# Refining a minibinder against PHLDA2

A phenylalanine sits on a loop of pleckstrin homology-like domain family A member 2 (PHLDA2), offering its aromatic ring to a binding partner. Beside it, beta strands present a mixture of hydrophobic and charged side chains. We follow a 91-residue helical minibinder as replacements are tried against this surface. Both the structures and the binding outcomes come from computation, with nothing measured.

Target sequence: MKSPDEVLREGELEKRSDSLFQLWKKKRGVLTSDRLSLFPASPRARPKELRFHSILKVDCVERTGKYVYFTIVTTDHKEIDFRCAGESCWNAAIALALIDFQNRRALQDFRSRQERTAPAAPAEDAVAAAAAAPSEPSEPSRPSPQPKPRTP

Starting binder: MSLRQFIRRLMIKYDESEEGDRESVLYEIFDHLVEMASSSDPDEVRYAFRMLLELRKFVASSPNRNDALLSRTESAIESIAERYGLSPSSQ

Structure prediction before any mutation:
């Protein structure tokens, strides 16, 4: 089991600022199993965290003689541009860690759905509750089609 | 490749270009942003509009200001804002 505090990679990369045509800012990156932390050069500035829960993908955009340019796309469709020395392999390291995180989360979600479809624990039937108070339908209380059926 | 990713490649081209080549790259960026603003996807239109506002700001503040590109950029912003009901404010 990987500890969320275990450092998978640490080193330098650059992040583009939010303004178009702005300078690239050097950051010290610290990669763990569930996030990328970015420490600015100034010790007074706060580090920023890019949690894998909020990351959709890592796109390799371009490789030049000096840099690999890549973009992290968030689940809310923000795009954060990076570049690194090609030998540092930051783009590959982040992408692999993200895939591993996504696989672990998908397995956890699958197990949670199995537990919800196993023999009922607290509530036998919503029929008695529906007879007493027909409330607005709640998606957790509705039998809804599962996105992944439990078929062998 | 997405239109956003193509714009990013052009911005990288700008970063990697020598000063004498950069103006041509700015015209390429402008042209592709205008094309993107004709997309049927409203998120792409909004992205292109915001990037055109940033391009206007950048061109307007440049020491060797390209007045022709600035005028084209301002005209595109105004046309897109009218067509899609967007605000051209970028203060």
């Amino acid at each position: 089991m990987k500890s969320p505090d275990e450092v998978l990679r640490e080193g330098e990369l650059e992040k583009r600022s939010d303004s178009l045509f702005q300078l690239w800012k050097k950051k010290r990156g610290v990669l763990t199993s569930d996030r990328l932390s970015l420490f600015p050069a100034s010790p007074r500035a706060r580090p920023k965290e890019l949690r894998f829960h909020s990351i959709l993908k890592v796109d390799c955009v371009e490789r030049t003689g000096k840099y690999v340019y890549f973009t992290i796309v968030t689940t809310d469709h923000k795009e954060i541009d990076f570049r690194c020395a090609g030998e540092s392999c930051w783009n590959a390291a982040i992408a692999l860690a993200l895939i591993d995180f996504q696989n672990r989360r998908a397995l956890q979600d699958f197990r949670s759905r199995q537990e919800r479809t196993a023999p009922a624990a607290p509530a036998e039937d919503a029929v008695a509750a529906a007879a007493a108070a027909p409330s607005e339908p709640s998606e957790p209380s509705r039998p809804s089609p599962q996105p992944k059926p439990r078929t062998p | 490749m997405s239109l956003r990713q193509f714009i990013r490649r052009l911005m990288i081209k700008y970063d990697e270009s020598e000063e004498g080549d950069r103006e041509s790259v700015l015209y390429e960026i402008f042209d592709h942003l205008v094309e993107m603003a004709s997309s049927s996807d409203p998120d792409e239109v909004r992205y292109a509009f915001r990037m055109l506002l940033e391009l206007r700001k950048f061109v307007a503040s440049s020491p060797n200001r390209n007045d022709a590109l600035l005028s084209r950029t301002e005209s595109a912003i105004e046309s897109i804002a009218e067509r899609y009901g967007l605000s051209p404010s970028s203060q």

That phenylalanine is the target's Phe21. In the starting model it is surrounded by binder residues Tyr14 on helix 1, Leu26 and Ile29 on helix 2, and Leu55 and Phe58 on helix 3. Helix 1 also lies against the target's strands. Every replacement below is in the binder, and each variant is compared with the working design, the best one so far.

## Ile12Val

Ile12Val appears beneficial to predicted binding. Ile12, on helix 1, packs against the target's Val61, Glu62 and Tyr69. Valine keeps the branched shape but is one carbon shorter, retaining Glu62 and Tyr69 while giving up Val61. The contacts alone do not explain the gain, though a smaller side chain may let the helix sit more comfortably. Val12 joins the working design.

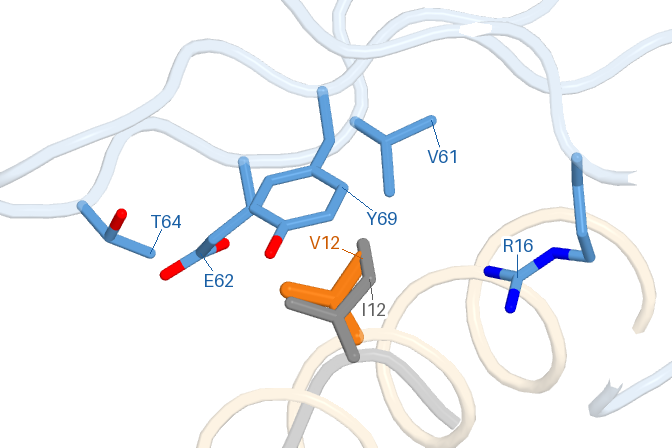
Ile12Val, with the old side chain in gray, the new one in orange, and target residues including Val61, Glu62 and Tyr69 in blue. Dashes in these pictures mark polar contacts in a single prediction; the discussion ignores those that don't recur across predictions.

## Glu16Pro

The model's output for Glu16Pro is severely impaired binding. Glu16, on helix 1, packs against and hydrogen-bonds to the target's Thr64 and Tyr69. With proline, the binder has no reliable placement. Proline cannot make those side-chain hydrogen bonds and tends to distort helices, so either effect could be responsible. Glu16 stays.

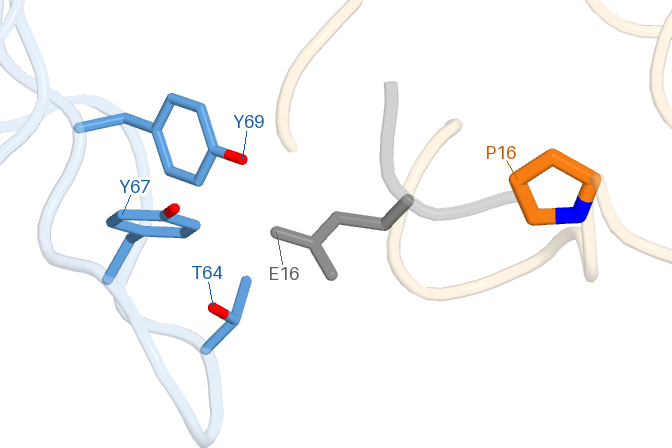
Glu16Pro laid onto the earlier design's pose, near the target's Thr64, Tyr67 and Tyr69.

## Arg8Ala + Lys57Arg

For Arg8Ala + Lys57Arg, we'd expect binding on par with the working design's. Arg8, on helix 1, forms salt bridges with the target's Asp59 and Glu79, hydrogen-bonds to Thr71 and packs on Val61. Alanine keeps only the Val61 contact, and binder Met11 also loses touch with target Arg16. Position 57, on helix 3, has no consistent target contact with either side chain. Arg8's polar contacts may be worth less than they look, as is common for exposed salt bridges competing with water. Neither replacement is kept.

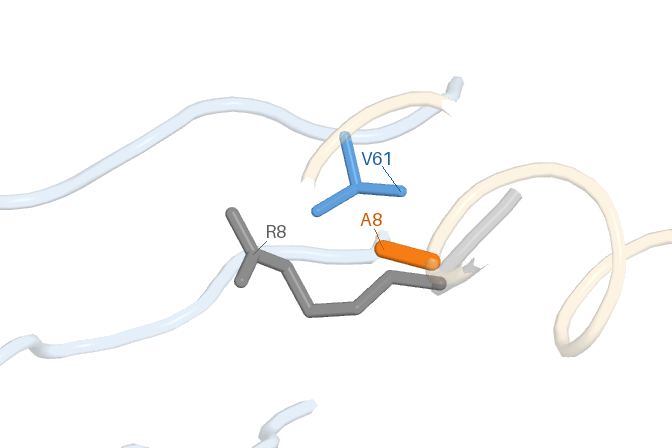
Arg8Ala beside the target's Val61, with the old binder laid onto the new pose.

## Met11Asp

For predicted binding, Met11Asp is very harmful. Met11, on helix 1, rests against the target's Arg16, Leu20 and Phe21, whereas the aspartate variant yields no convincing complex. A short, charged side chain probably cannot fill this largely hydrophobic space, and would be costly to strip of water. Met11 remains.

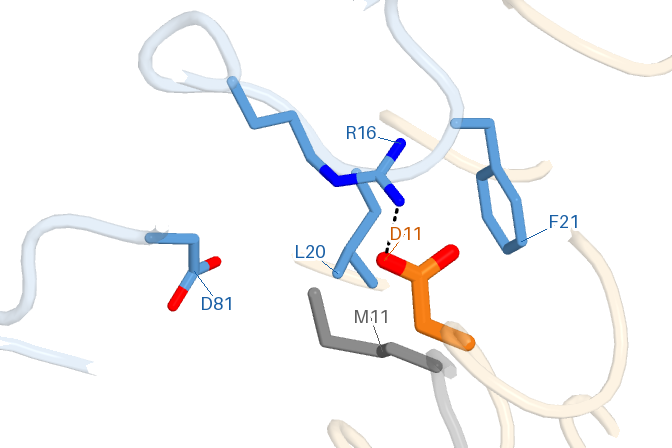
Met11Asp among the target's Arg16, Leu20, Phe21 and Asp81.

## Tyr14Phe + Met51Leu

Tyr14Phe + Met51Leu appears inconsequential for modelled binding. On helix 1, phenylalanine meets the target's Phe21 as tyrosine does, suggesting that the hydroxyl is dispensable. On helix 3, leucine takes over methionine's contact with target Leu20. Both replacements preserve nonpolar packing, and the working design is unchanged.

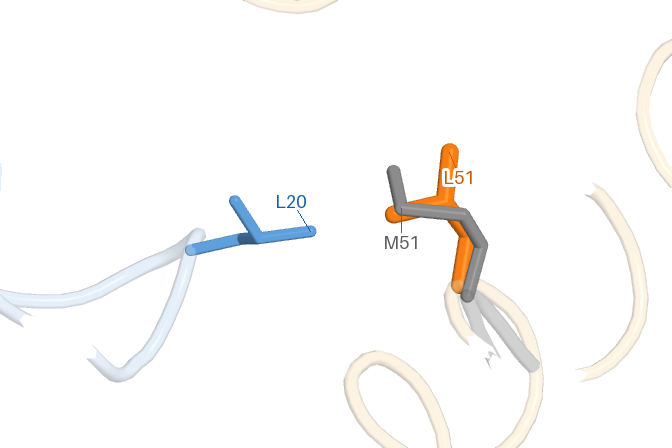
Met51Leu next to the target's Leu20.

## Asp15Ala

The model reports impaired binding for Asp15Ala. Asp15, on helix 1, forms a salt bridge with the target's Arg16 and a hydrogen bond with Trp24. Alanine can make neither and only grazes Trp24, Tyr69 and Arg83. Losing those polar interactions is the likely cost, and aspartate stays.

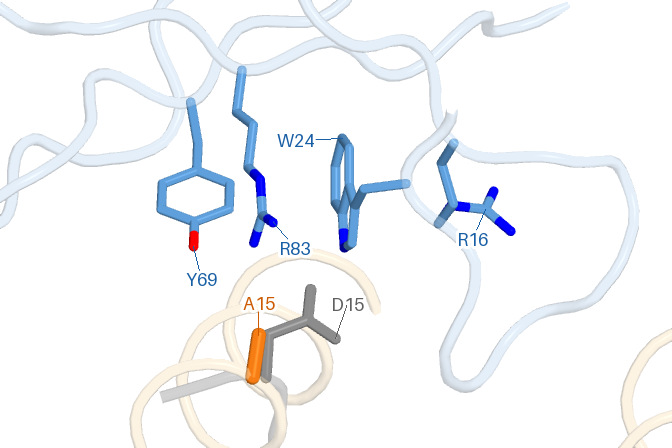
Asp15Ala with the target's Arg16, Trp24, Tyr69 and Arg83.

## Asp15Asn

With Asp15Asn, we'd expect weaker binding than the working design's. Asparagine is nearly the same size as aspartate but neutral. It loses both the salt bridge to target Arg16 and the hydrogen bond to Trp24, merely brushing Trp24 and Tyr69. Binder Met11 also parts from Arg16. Together with the alanine result, this suggests that the negative charge matters, so Asp15 is retained.

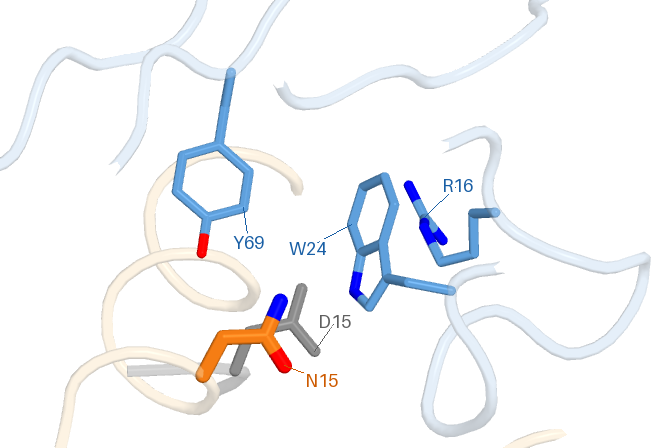
Asp15Asn with the target's Arg16, Trp24 and Tyr69.

## Val12Trp

For binding to the target, Val12Trp is predicted to be very harmful. Valine fits against the target's Glu62 and Tyr69, but with tryptophan the model cannot settle on a bound arrangement. The bulky indole probably has no room between helix and strands, which agrees with valine outperforming isoleucine. Val12 stays.

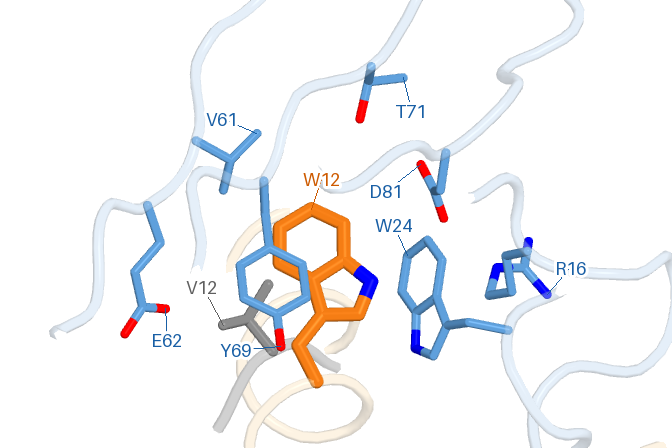
Val12Trp amid target residues including Val61, Glu62, Tyr69 and Thr71.

## Arg9Pro

Arg9Pro appears detrimental to computed binding. Arg9, on helix 1, forms a salt bridge with the target's Glu62, while proline only packs against Val61. The lost charge pair and strain in the helix are both plausible causes, and this variant cannot separate them. Arg9 is kept.

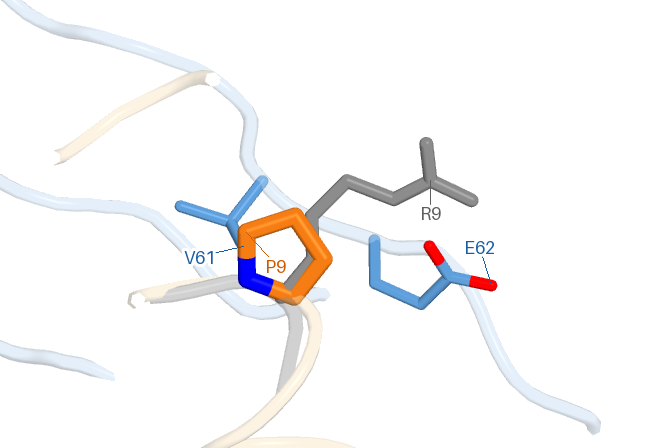
Arg9Pro near the target's Val61 and Glu62.

## Phe58Tyr

The model's output for Phe58Tyr is essentially unaltered binding. Either ring packs from helix 3 onto the target's Phe21. The added hydroxyl seems to be accommodated without finding a useful partner, and the working design keeps phenylalanine.

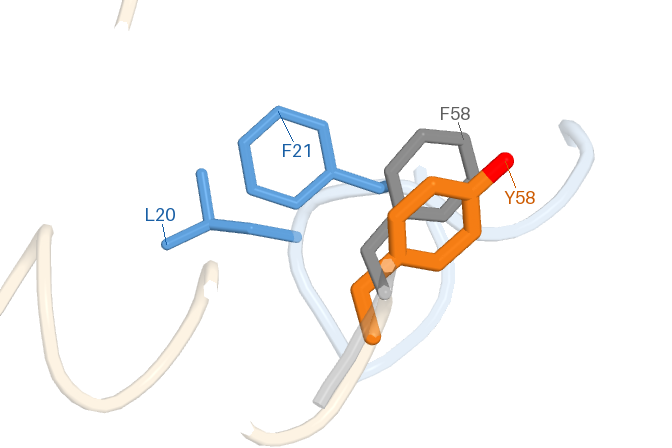
Phe58Tyr beside the target's Leu20 and Phe21.

## Val12Ile + Leu26Arg

For Val12Ile + Leu26Arg, we'd expect binding to fall below the working design's. Isoleucine regains the target's Val61 alongside Glu62 and Tyr69. On helix 2, Leu26 packs on target Phe21, but arginine finds no lasting contact. Isoleucine on its own has already fared worse than valine, so we cannot tell what arginine adds to the decline, although a charged group seems a poor substitute for leucine here. Both replacements are dropped.

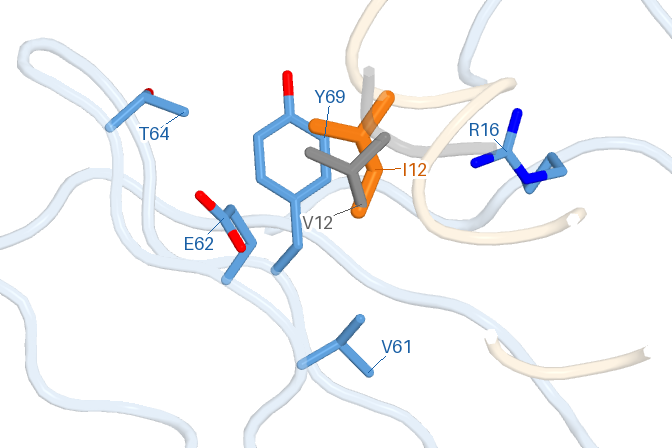
Val12Ile with target residues including Val61, Glu62 and Tyr69.

## Gln5Met

For predicted binding, Gln5Met is beneficial. Gln5, early in helix 1, scarcely reaches the target's Cys60. Methionine packs against Asp59 and Val61. Its flexible, nonpolar chain probably covers this part of the strand surface better than a polar amide does. Met5 enters the working design alongside Val12.

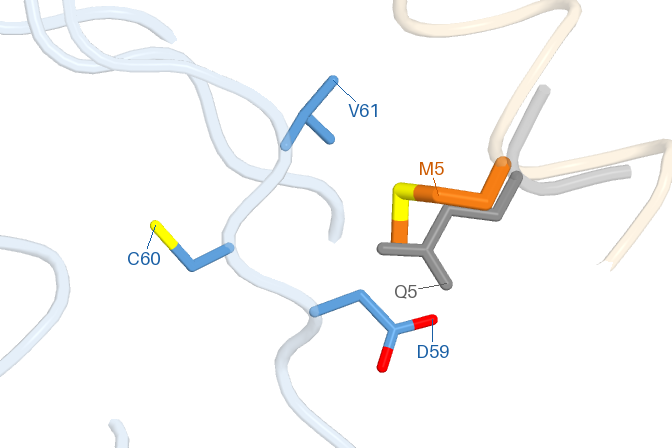
Gln5Met with the target's Asp59, Cys60 and Val61.

## Arg8Lys + Tyr47Trp

Arg8Lys + Tyr47Trp appears to improve modelled binding. Arg8 pairs with the target's Asp59 and Glu79 and packs on Val61 and Thr71. Lysine keeps Val61, hydrogen-bonds to Thr71 and pairs with Glu79 and Asp81, so the positive charge still has acidic partners. Position 47, on helix 3, only skims target Glu79 as either tyrosine or tryptophan.

Other contacts shift too. Binder Arg4 now packs on target Glu79, and binder Met11 trades Leu20 for packing and a backbone hydrogen bond with Gln22. Binder Met5 loses Asp59, and binder Asp15 loses its salt bridge to Arg16. The gain cannot be assigned to either replacement alone, and both are carried forward.

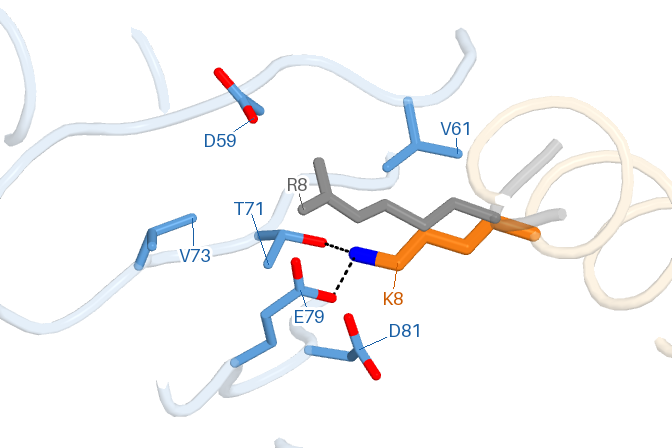
Arg8Lys with target residues including Val61, Thr71, Glu79 and Asp81.

## Phe58Ser

The model reports impaired binding for Phe58Ser. Serine still touches the target's Phe21 but offers far less nonpolar surface. Helix 1 also reverts partway: Met11 returns from target Gln22 to Leu20, Asp15 regains Arg16, and Arg4 leaves Glu79. Since tyrosine is tolerated at position 58, the loss of the ring is the likely problem. Phe58 stays.

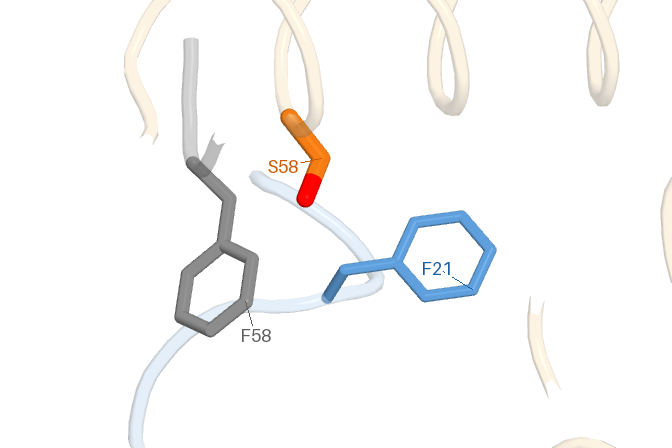
Phe58Ser next to the target's Phe21.

## Glu54His

With Glu54His, we'd expect weaker binding than the working design's. Glu54, on helix 3, now forms a salt bridge with the target's Arg16 and packs on Ser19. Histidine makes only glancing contact with Asp18, Ser19 and Phe21, and binder Asp15 loses a salt bridge to target Arg83. Arg16 probably favors an acidic partner, a role histidine cannot fill. Glu54 is retained.

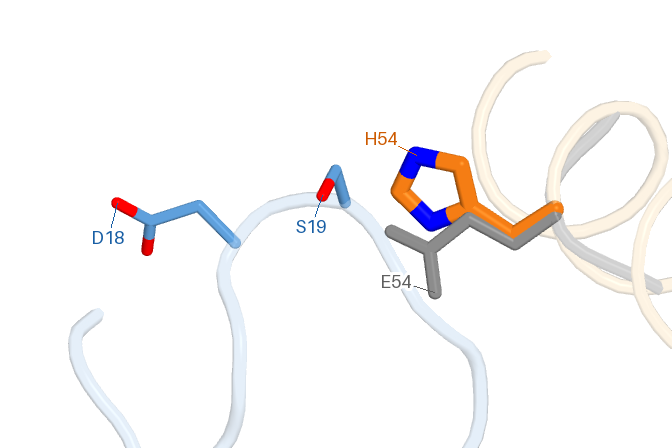
Glu54His near the target's Asp18 and Ser19, with the old binder laid onto the new pose.

## Leu26Phe

For binding to the target, Leu26Phe is predicted to be harmful. Both side chains pack on the target's Phe21, so that contact does not explain the result. Elsewhere, binder Arg4 loses Glu79 and Met11 loses Gln22, while Lys8 and Arg9 gain packing and Asp15 regains Arg16. The larger, rigid ring may nudge the binder into a less favorable position. Leu26 stays.

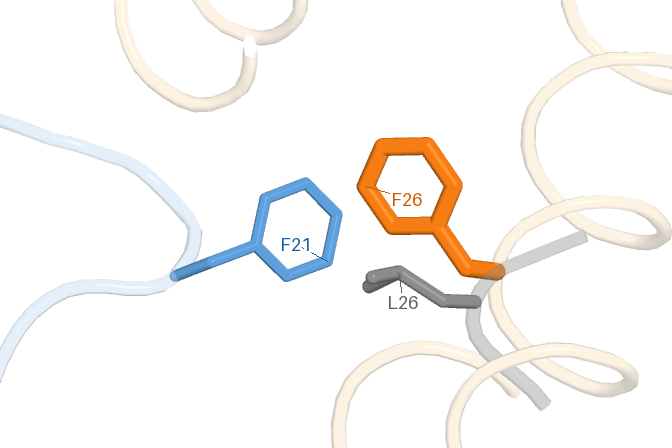
Leu26Phe beside the target's Phe21.

## Asp15Lys

Asp15Lys appears strongly detrimental to predicted binding. In the working design, Asp15 hydrogen-bonds to the target's Gln22 and Trp24 and forms a salt bridge with Arg83. Lysine leaves the complex without a dependable pose. Reversing the charge near target Arg83 and Arg16 probably turns attraction into repulsion, and the replacement is rejected.

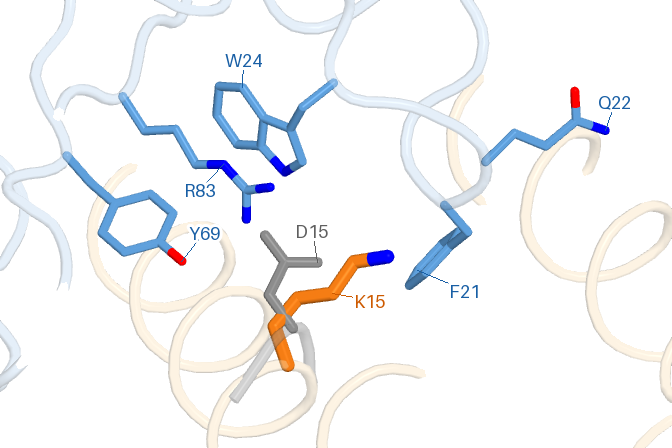
Asp15Lys with target residues including Gln22, Trp24 and Arg83.

## Asp15Tyr

The model's output for Asp15Tyr is impaired binding. Tyrosine packs on the target's Trp24 and Tyr69 and hydrogen-bonds to the backbone of Leu20, but gives up aspartate's hydrogen bonds and its salt bridge to Arg83. Binder Trp47 gains a hydrogen bond to target Glu79, while Lys8 loses its pairing with Asp81. The new contacts apparently cannot make up for the missing carboxylate, so Asp15 remains.

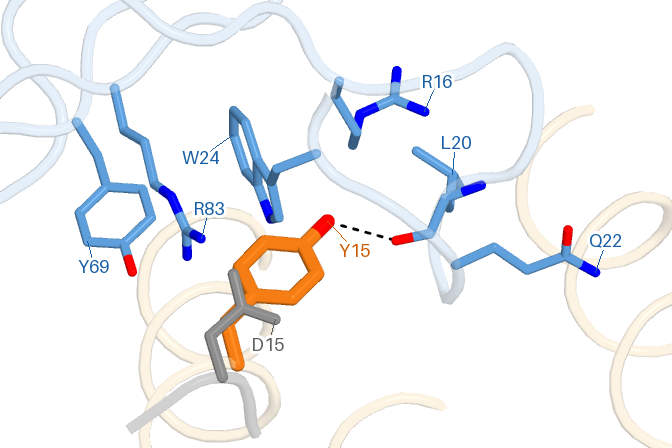
Asp15Tyr with target residues including Leu20, Trp24, Tyr69 and Arg83.

## The final design

The best design overall carries Gln5Met + Arg8Lys + Ile12Val + Tyr47Trp. Its interface is modelled with confidence, and its predicted binding is far better than the starting binder's.

Final sequence: MSLRMFIKRLMVKYDESEEGDRESVLYEIFDHLVEMASSSDPDEVRWAFRMLLELRKFVASSPNRNDALLSRTESAIESIAERYGLSPSSQ

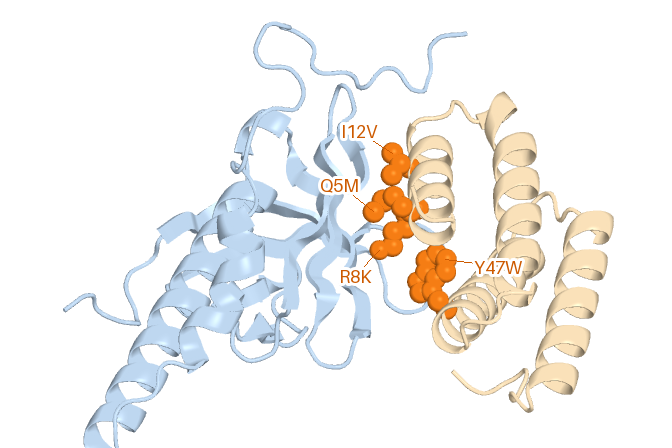
The final complex, with the target in pale blue, the binder in pale orange and side chains that differ from the start as orange spheres.

## What PHLDA2 wants from a binder

Along the target's strands, the predictions favor an unbroken helix with methionine at binder position 5 to cover Val61, and a compact valine at position 12 against Glu62 and Tyr69. Binder Arg9 pairs with Glu62, and binder Glu16 hydrogen-bonds to Thr64 and Tyr69. Position 8 seems more forgiving: lysine suits the target's Glu79 and Asp81, but alanine is tolerated, each tested only alongside another replacement.

Near the target's Arg16, Trp24 and Arg83, the predictions favor acidic side chains. Binder Asp15 outperforms every alternative tried, and Glu54 does better than histidine.

Around the target's Phe21 loop, they favor well-fitted nonpolar groups on the binder: methionine at 11, leucine at 26 and aromatic rings at 14 and 58. They disfavor proline at 9 or 16, bulk at 12, phenylalanine at 26, aspartate at 11, serine at 58 and positive charge at 15.